The target is a CSD domain-containing protein, with this sequence: MNGTITTWFKDKGFGFIKDENGDNRYFHVIKVANPELIKKDAAVTFEPTTNNKGLSAYAVKVIPESKYIYIAGERLKLTSIKSYLVYSEEVPADTRIDKENAVLSVGVLMSSIRPKSAAKPGEMRSLRKLAITTFQGTTLIFSEDEIDIEATVKLLK

The starting design is a 92-residue minibinder: SAKALMEILMTKMDMFMFNDDDMEKLEGIAEMMEQTMKELEEKLEEDEEEGEEDEEDLEEMQEALEAMKSWFENVKKAMKKMKEEAKKAANQ

The two are predicted to dock like this:
């Protein structure tokens, strides 16, 4: 069953979990698998019990504050995000950088790429992008054609 | 003080939840908890009017008391069941 910690008396080692039905359940810290994560408003999973002392919970697991968002079909952990930046870039409407492998173009610094021939003007368009940098050092880049950048930024604030 | 009443209440809750042995004792502790919750509620109202406590601490104690009261309603239901089962066991 899922619930939320509403009350945590750290000095006494007990508190209350609000369950899916809105009922408050007693829990003791000894019944928590990861007690270092206990805090008010934390999401938990637990096994409900009803006994001669009312509603209680055991086998409590605190769900880390690792909220996930979905961006262009990828699931990204919010706590893994170091920074983000919204910027605009001019891109060829029909011209593409060498397509040897699409995977190799991700995260490459374009400033070091030399064109194959000088001054090939093509049709250009402005495209907004969202760059997300993780603490692992990964940078994910999404264009406004792929995602709703404004909605995604609201989730990141 | 409201802090002293909260400590007493938390101690009574610990005694209640830890003690499995005696239904009459559990019922007595539950009655003391209920009275302490009423006293704490009255004291919190007084302290709010006088402004003697930190407003954040006062709000936190009020929220905790409401959670305890909500939980306690289910304790009263369980105590009724426990008394009925104890009467059955005593008749055997």
């Amino acid at each position: 069953m899922n619930g939320t910690i509403t009350t945590w008396f750290k000095d006494k080692g007990f508190g209350f979990i609000k369950d899916e039905n809105g009922d408050n359940r007693y829990f003791h810290v000894i019944k928590v698998a990861n007690p270092e994560l206990i805090k008010k408003d934390a999401a938990v999973t637990f096994e409900p019990t009803t006994n001669n002392k009312g509603l209680s919970a055991y086998a409590v697991k605190v769900i880390p504050e690792s909220k996930y968002i979905y961006i262009a079909g990828e699931r990204l952990k919010l706590t893994s995000i170091k920074s983000y930046l919204v910027y605009s870039e001019e891109v060829p409407a029909d011209t593409r950088i060498d397509k040897e492998n699409a995977v190799l173009s991700v995260g490459v610094l374009m400033s070091s790429i030399r064109p194959k021939s000088a001054a090939k003007p093509g049709e250009m368009r402005s495209l907004r992008k969202l760059a997300i940098t993780t603490f692992q050092g990964t940078t994910l880049i999404f264009s406004e054609d792929e995602i709703d950048i404004e909605a995604t930024v609201k989730l990141l604030k | 003080s409201a802090k002293a009443l909260m400590e007493i209440l938390m101690t009574k809750m610990d005694m209640f939840m830890f003690n499995d042995d005696d239904m009459e004792k559990l019922e007595g502790i539950a009655e003391m908890m209920e009275q302490t919750m009423k006293e704490l509620e009255e004291k919190l109202e007084e302290d709010e009017e006088e402004g003697e406590e930190d407003e954040e601490d006062l709000e936190e104690m009020q929220e905790a008391l409401e959670a305890m009261k909500s939980w306690f309603e289910n304790v009263k239901k369980a105590m009724k069941k426990m008394k009925e089962e104890a009467k059955k066991a005593a008749n055997q």

Every structure and every effect on binding described here is a computed prediction, not a measurement.

## Round 1: Lys12Leu and Ala78Ile

The starting design serves as the first reference. Its Lys12, in helix 1, has no stable contact with the target, while Ala78, in helix 3, rests against target Asn52. Together, Lys12Leu and Ala78Ile are predicted to be neutral, and neither is kept.

Ile78 reaches target Gly54 as well as Asn52, but the backbone of binder Phe16 loses its hydrogen bond to target Lys53. The gain and loss may cancel.

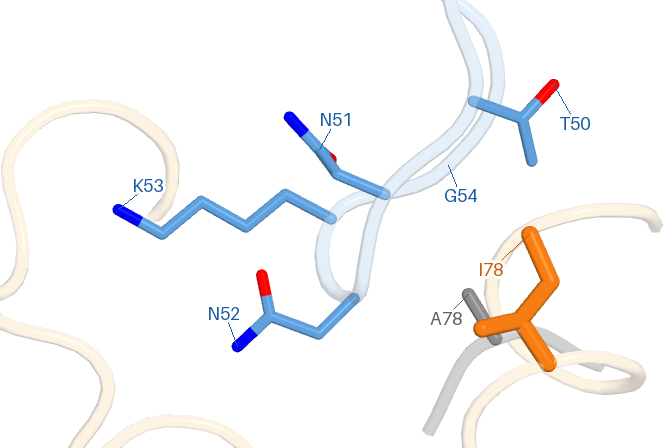
Ala78Ile near target Asn52 and Gly54, with the old side chain in gray, the new one in orange and target residues in blue. In every panel, a dashed line is a polar contact in that particular model; some don't hold up in repeat predictions, and the text doesn't count them.

## Round 2: Asp14Ser, Phe18Asp and Glu63Asp

In helix 1, Asp14 has no lasting target contact and Phe18 only grazes target Lys53. Glu63, in helix 3, forms a salt bridge with target Lys40. Predicted affinity increases with the three changes, and this variant becomes the reference.

Asp63 keeps the salt bridge, Ser14 brushes target Phe14, and Asp18 still grazes Lys53. Such similar contacts do not explain the gain.

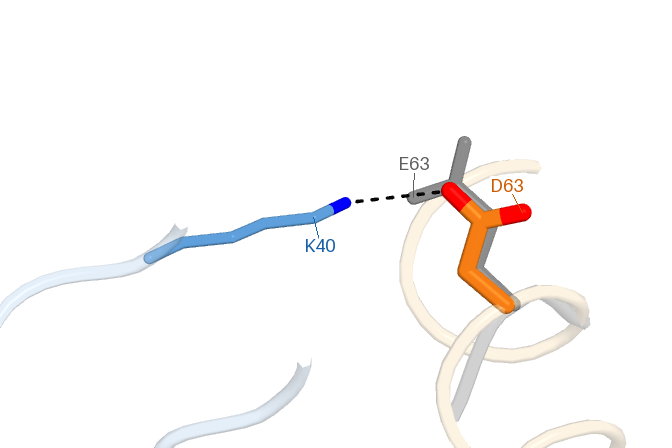
Glu63Asp beside target Lys40.

## Round 3: Met13Lys and Met17Thr

Both methionines belong to helix 1. Met13 lies against target Phe14, Phe16 and Tyr26, while Met17 contacts target Tyr26 and Lys53 and hydrogen-bonds to that lysine through its backbone. The variant is expected to be a far weaker binder, so the reference stands.

No reliable bound arrangement emerges. A likely cause is the cost of burying a charged lysine among aromatic rings, though the shorter Thr17 may contribute.

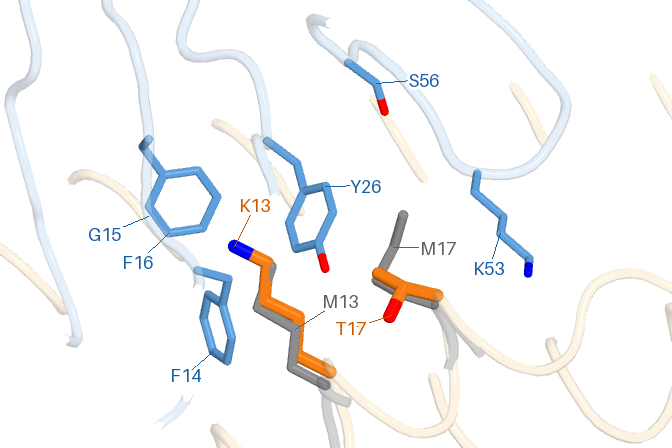
Met13Lys and Met17Thr overlaid on the reference pose, near target Phe14, Phe16, Tyr26 and Lys53.

## Round 4: Met13Glu, Asp63Arg and Met68Leu

Binder Met13 covers the target's aromatic patch, Asp63 pairs with target Lys40, and Met68, in helix 3, contacts target Phe9 and Phe16. These changes are predicted to be strongly deleterious and are dropped.

The binder cannot be placed with confidence. Glu13 would bring charge onto a nonpolar surface and Arg63 would face a like charge, but their effects cannot be separated from that of Leu68.

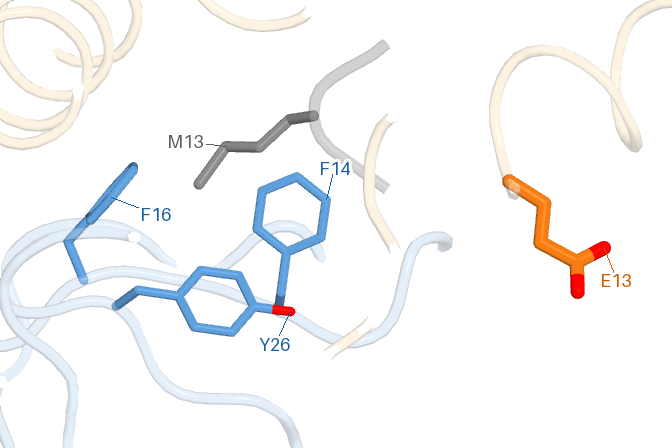
Met13Glu superimposed on the reference pose, with target Phe14, Phe16 and Tyr26.

## Round 5: Glu66Ala and Met82Arg

In helix 3, Glu66 makes no consistent target contact, and Met82 leans on target Asn52. Predicted binding is much weaker, and the reference is retained.

The modelled complex is too uncertain to reveal a cause. Arginine may be unwelcome near target Lys53, or Glu66 may support the binder's own helix.

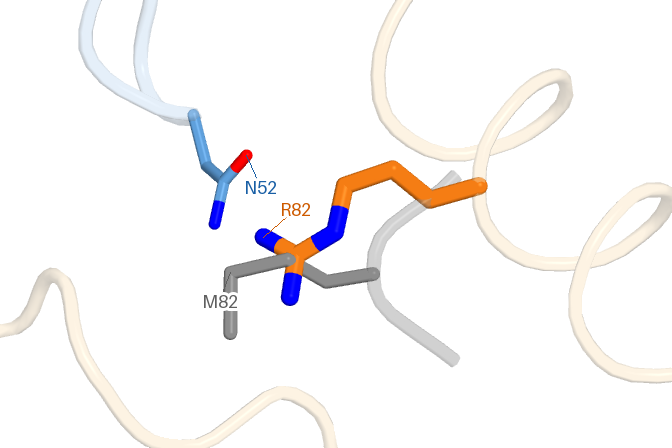
Met82Arg next to target Asn52.

## Round 6: Met10Gln and Asp20Pro

Met10, in helix 1, sits against target Phe9, Lys12 and Phe14. Asp20, in the following loop, only skims target Lys53. The pair is predicted to boost binding and is carried forward.

Gln10 keeps the same neighbours, and Pro20 has no persistent target contact. Glutamine may suit a spot where aromatic rings meet a charged residue, while proline may stiffen the loop. Either could account for the gain.

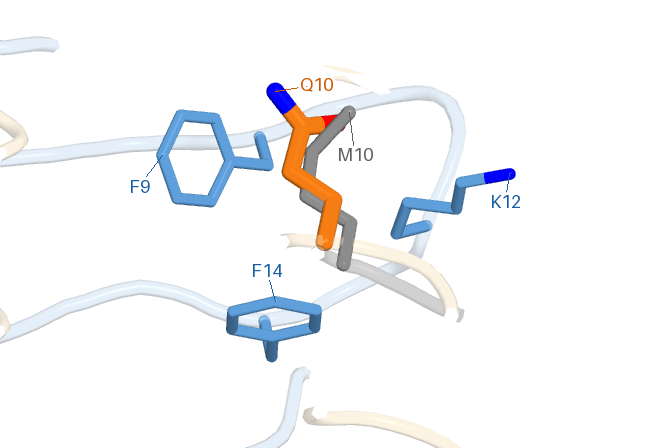
Met10Gln among target Phe9, Lys12 and Phe14.

## Round 7: Glu60Val and Met82Ser

On helix 3, Glu60 makes glancing contact with target Lys40, and Met82 rests on target Asn52. Predicted affinity is about the same, so the reference stays.

Val60 has no regular partner on the target, Ser82 hardly reaches Asn52, and binder Asp21 loses a hydrogen bond to Asn52. These peripheral contacts appear to contribute little.

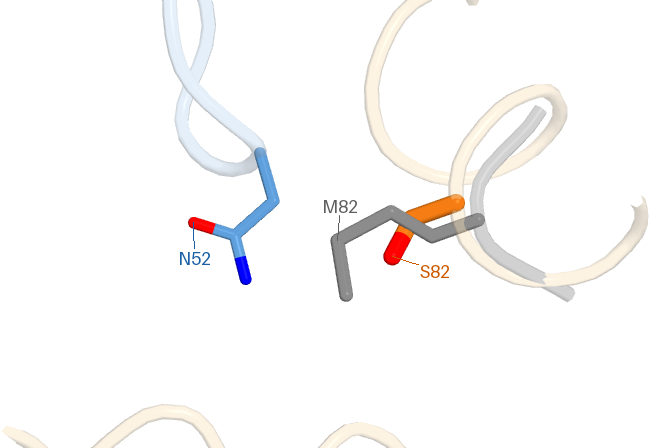
Met82Ser beside target Asn52.

## Round 8: Gln10Phe and Met17Tyr

Aromatic rings replace binder Gln10, which contacts target Phe9, Lys12 and Phe14, and binder Met17, which contacts target Tyr26 and Lys53. Predicted affinity decreases sharply, and both changes are discarded.

The new residues keep those partners, but binder Met6 leaves target Phe9, and binder Trp71 loses its hydrogen bond to the backbone of target Leu55. The bulkier rings may push the surrounding interface out of position.

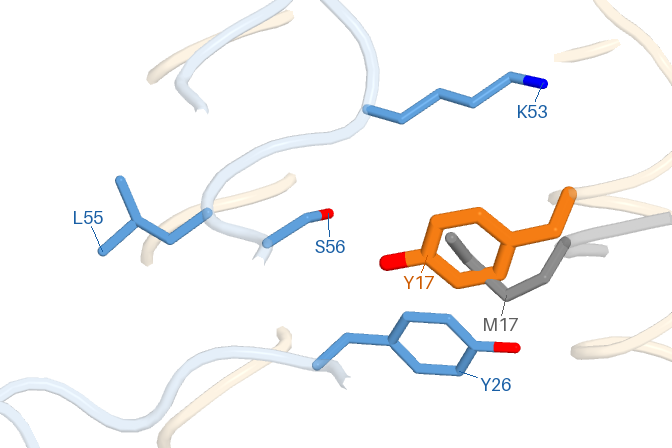
Met17Tyr near target Tyr26, Lys53 and Leu55.

## Round 9: Phe16Ile and Met68Gln

The binder's Phe16, in helix 1, lies along target Lys53 and bonds to it through the backbone. Binder Met68 touches the target's Phe9 and Phe16. The changes are predicted to diminish binding greatly and are not adopted.

Both positions retain their contacts, although Leu26, in binder helix 2, parts from Lys53. A polar amide may be a poor match for the target's rings, and isoleucine may disturb the packing around the lysine.

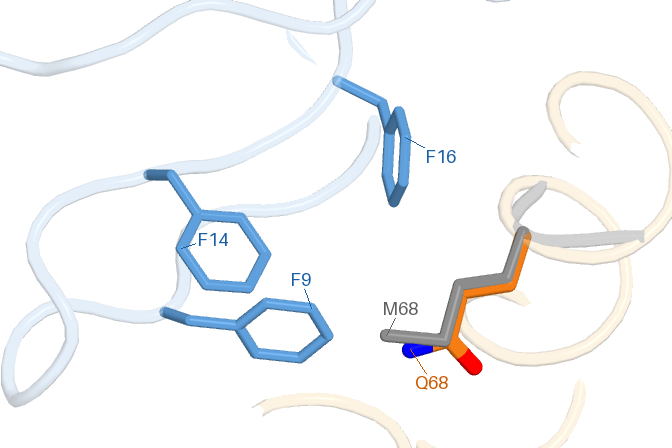
Met68Gln with target Phe9, Phe14 and Phe16.

## Round 10: Met6Leu and Val75Leu

Met6, in helix 1, contacts target Phe9, while Val75, in helix 3, just reaches target Lys53 and Gly54. Predicted binding is essentially unchanged, leaving the reference in place.

Leu6 holds on to Phe9, Leu75 settles against Lys53, and binder Asp63 fits more closely against target Lys40. Binder Ala78 loses target Asn52, however, which perhaps offsets those gains.

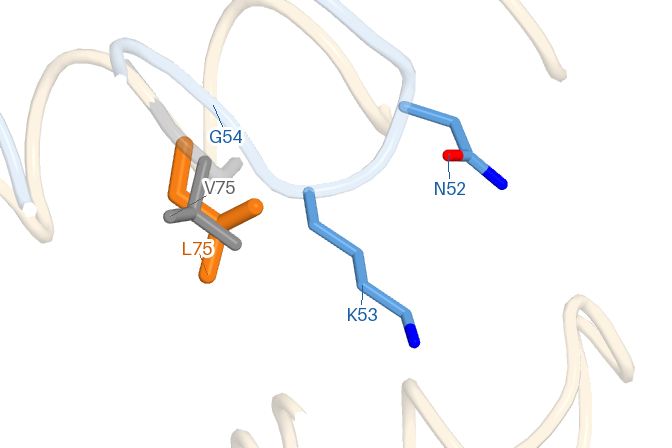
Val75Leu alongside target Asn52, Lys53 and Gly54.

## Round 11: Ala67Gln and Met68Leu

These helix 3 neighbours both touch target Phe16, and Met68 also meets target Phe9. A much weaker binder is expected, and the variant is set aside.

There is no dependable model of the complex. Glutamine may be too large for the alanine's space, and branched leucine may fit the rings less well than flexible methionine.

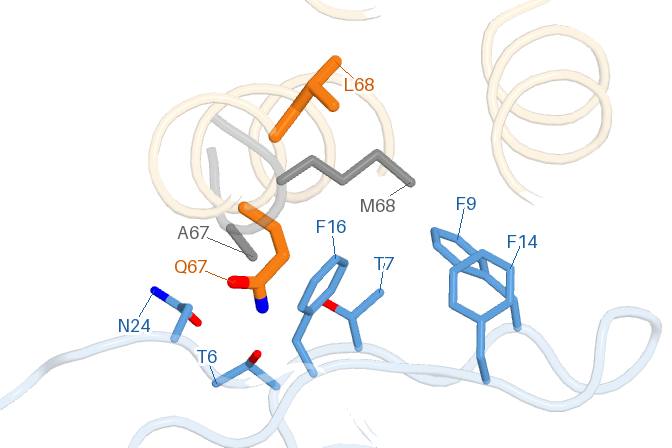
Ala67Gln and Met68Leu placed on the reference pose, near target Phe9, Phe16 and Asn24.

## Round 12: Met17Glu and Ala78Tyr

Binder Met17 spans target Tyr26 and Lys53, and binder Ala78 adjoins target Asn52. The combination is predicted to be highly deleterious, so the reference holds.

The binder's position is unresolved. Glutamate probably makes a poor cover for Tyr26. Position 78 accepts isoleucine in round 1, but tyrosine could exceed the room available.

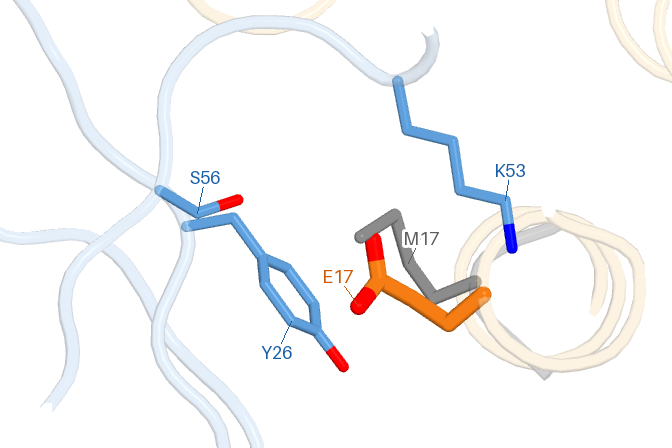
Met17Glu overlaid on the reference pose, with target Tyr26, Lys53 and Ser56.

## Round 13: Thr11Trp and Met17Thr

In helix 1, Thr11 hydrogen-bonds to target Lys12, and Met17 lies against target Tyr26 and Lys53. Predicted binding is weaker, and neither change is kept.

Trp11 rests on Lys12 without the hydrogen bond. Thr17 keeps the Tyr26 contact and the backbone bond but no longer packs against Lys53, presumably because it is too short. Either loss could matter.

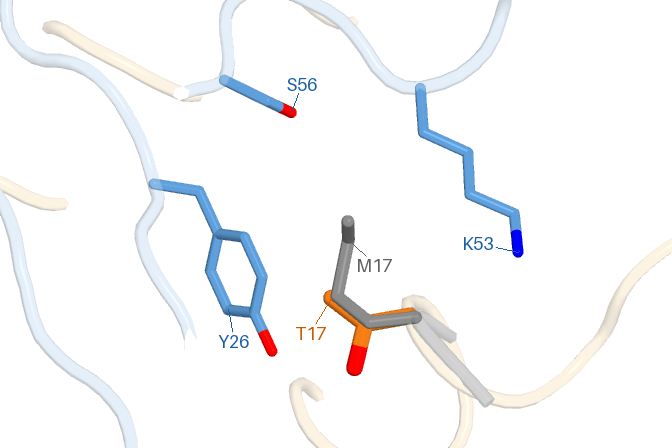
Met17Thr near target Tyr26, Lys53 and Ser56.

## Round 14: Asn19Gln, Glu60Leu and Ala67Val

The backbone of binder loop residue Asn19 bonds to target Lys53. In helix 3, Glu60 grazes target Lys40 and Ala67 sits on target Phe16. Predicted affinity decreases steeply, and the changes are dropped.

No trustworthy placement is found. Crowding at position 67 would agree with round 11, and valine also favors helices less than alanine does, but the other changes may share the blame.

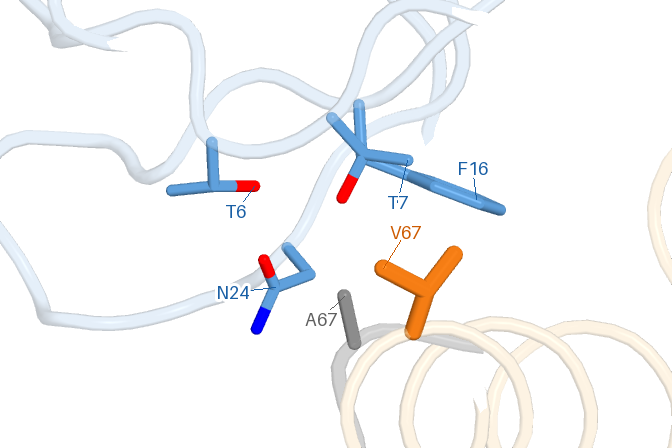
Ala67Val superimposed on the reference pose, among target Thr6, Thr7, Phe16 and Asn24.

## Round 15: Glu7Gln and Asp21Asn

Glu7, in helix 1, forms a salt bridge with target Lys12, and Asp21, in the binder's loop, hydrogen-bonds to target Asn52. Turning both acids into amides is predicted to be neutral, and the reference remains.

Gln7 keeps only faint contact with Lys12, as does Asn21 with target Asn52 and Lys53. The original interactions may be worth little because water competes for them.

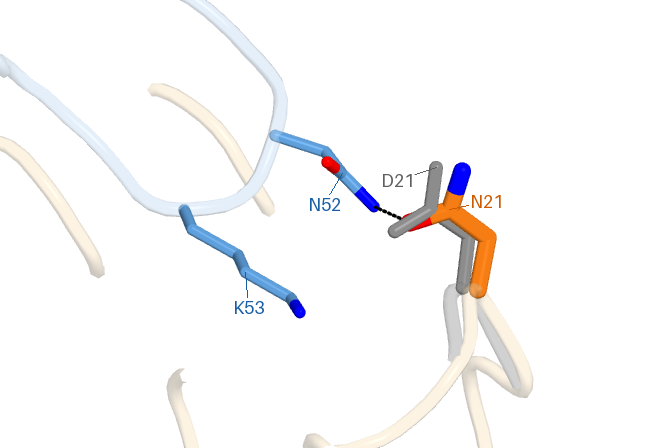
Asp21Asn beside target Asn52 and Lys53.

## Round 16: Met6Ile, Asp63Asn and Ala67Met

Binder Met6 and Ala67 touch target Phe9 and Phe16 respectively, while Asp63 pairs with target Lys40. This set is predicted to diminish binding severely and is discarded.

Ile6 loses Phe9, and Asn63 gives up the salt bridge. Met67 now meets target Thr6 and Asn24, bonding to the latter through its backbone. Binder Trp71 gains contact with Asn24, but binder Met13, Asp21 and Ser70 lose target Tyr26, Asn52 and Asn24 respectively. Such scattered effects suggest a shifted interface, possibly from bulk at position 67.

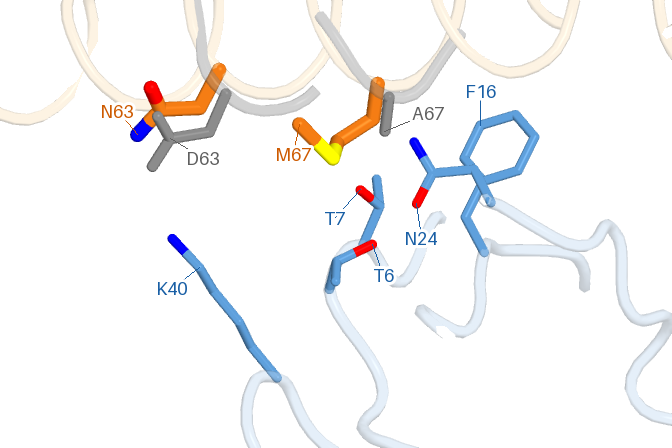
Ala67Met and Asp63Asn with target Thr6, Phe16, Asn24 and Lys40.

## Round 17: Gln10Met and Thr11Val

Binder Gln10, against target Phe9, Lys12 and Phe14, reverts to methionine, and Thr11, hydrogen-bonded to that lysine, becomes valine. The variant is expected to be a weaker binder and is not adopted.

Met10 has the same partners, whereas Val11 lacks a hydroxyl and only brushes Lys12. This fits a preference for polar residues here, without showing which position matters more.

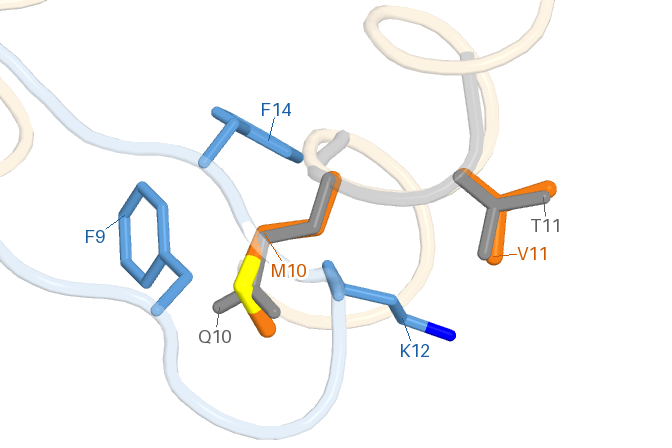
Gln10Met and Thr11Val near target Phe9, Lys12 and Phe14.

## Round 18: Met13Val and Ser70Asn

Binder Met13 covers target Phe14, Phe16 and Tyr26, and Ser70, in helix 3, touches target Asn24. The changes are predicted to be beneficial, giving a new reference.

Val13 keeps Phe14 and Tyr26, Asn70 hydrogen-bonds to the side chain and backbone of Asn24, and binder Trp71 gains contact with Asn24 too. Binder Asp21 and Ala67 lose target Asn52 and Phe16 respectively. The new bonds plausibly outweigh the losses, while valine keeps position 13 nonpolar.

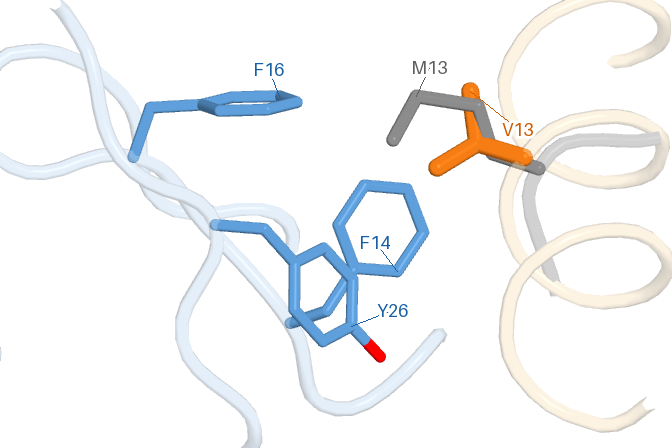
Met13Val beside target Phe14, Phe16 and Tyr26.

## What the predictions favor

The round 18 design is the best overall and is expected to be a far stronger binder than the start. It carries Met10Gln, Met13Val, Asp14Ser, Phe18Asp, Asp20Pro, Glu63Asp and Ser70Asn.

Its sequence is: SAKALMEILQTKVSMFMDNPDDMEKLEGIAEMMEQTMKELEEKLEEDEEEGEEDEEDLEEMQDALEAMKNWFENVKKAMKKMKEEAKKAANQ

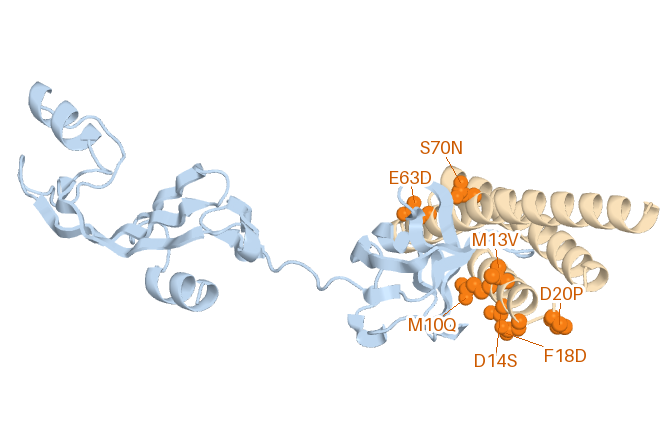
The final complex, with the target in pale blue, the binder in pale orange and side chains that differ from the start as orange spheres.

Because the changes come in groups, preferences at single positions are inferences. The predictions favor nonpolar cover for the target's aromatic patch of Phe9, Phe14, Phe16 and Tyr26, supplied by binder Val13, Met17, Ala64, Met68 and Trp71, with methionine or leucine at position 6. Target Lys53 is held by the backbones of binder residues 16, 17 and 19 and by contacts with binder Phe16, Met17 and Leu26.

Around this core, they favor polar binder residues: Gln10 and Thr11 near target Lys12, Asn70 against target Asn24, and an acid at position 63 facing target Lys40. Binder positions 7, 21 and 75 appear to tolerate conservative changes.

The predictions argue against charge at binder positions 13 and 17, anything larger than alanine at 67, and replacing Met17 or Met68. Every variant with one of those changes has weaker predicted binding, even when the new side chain touches the same target residues.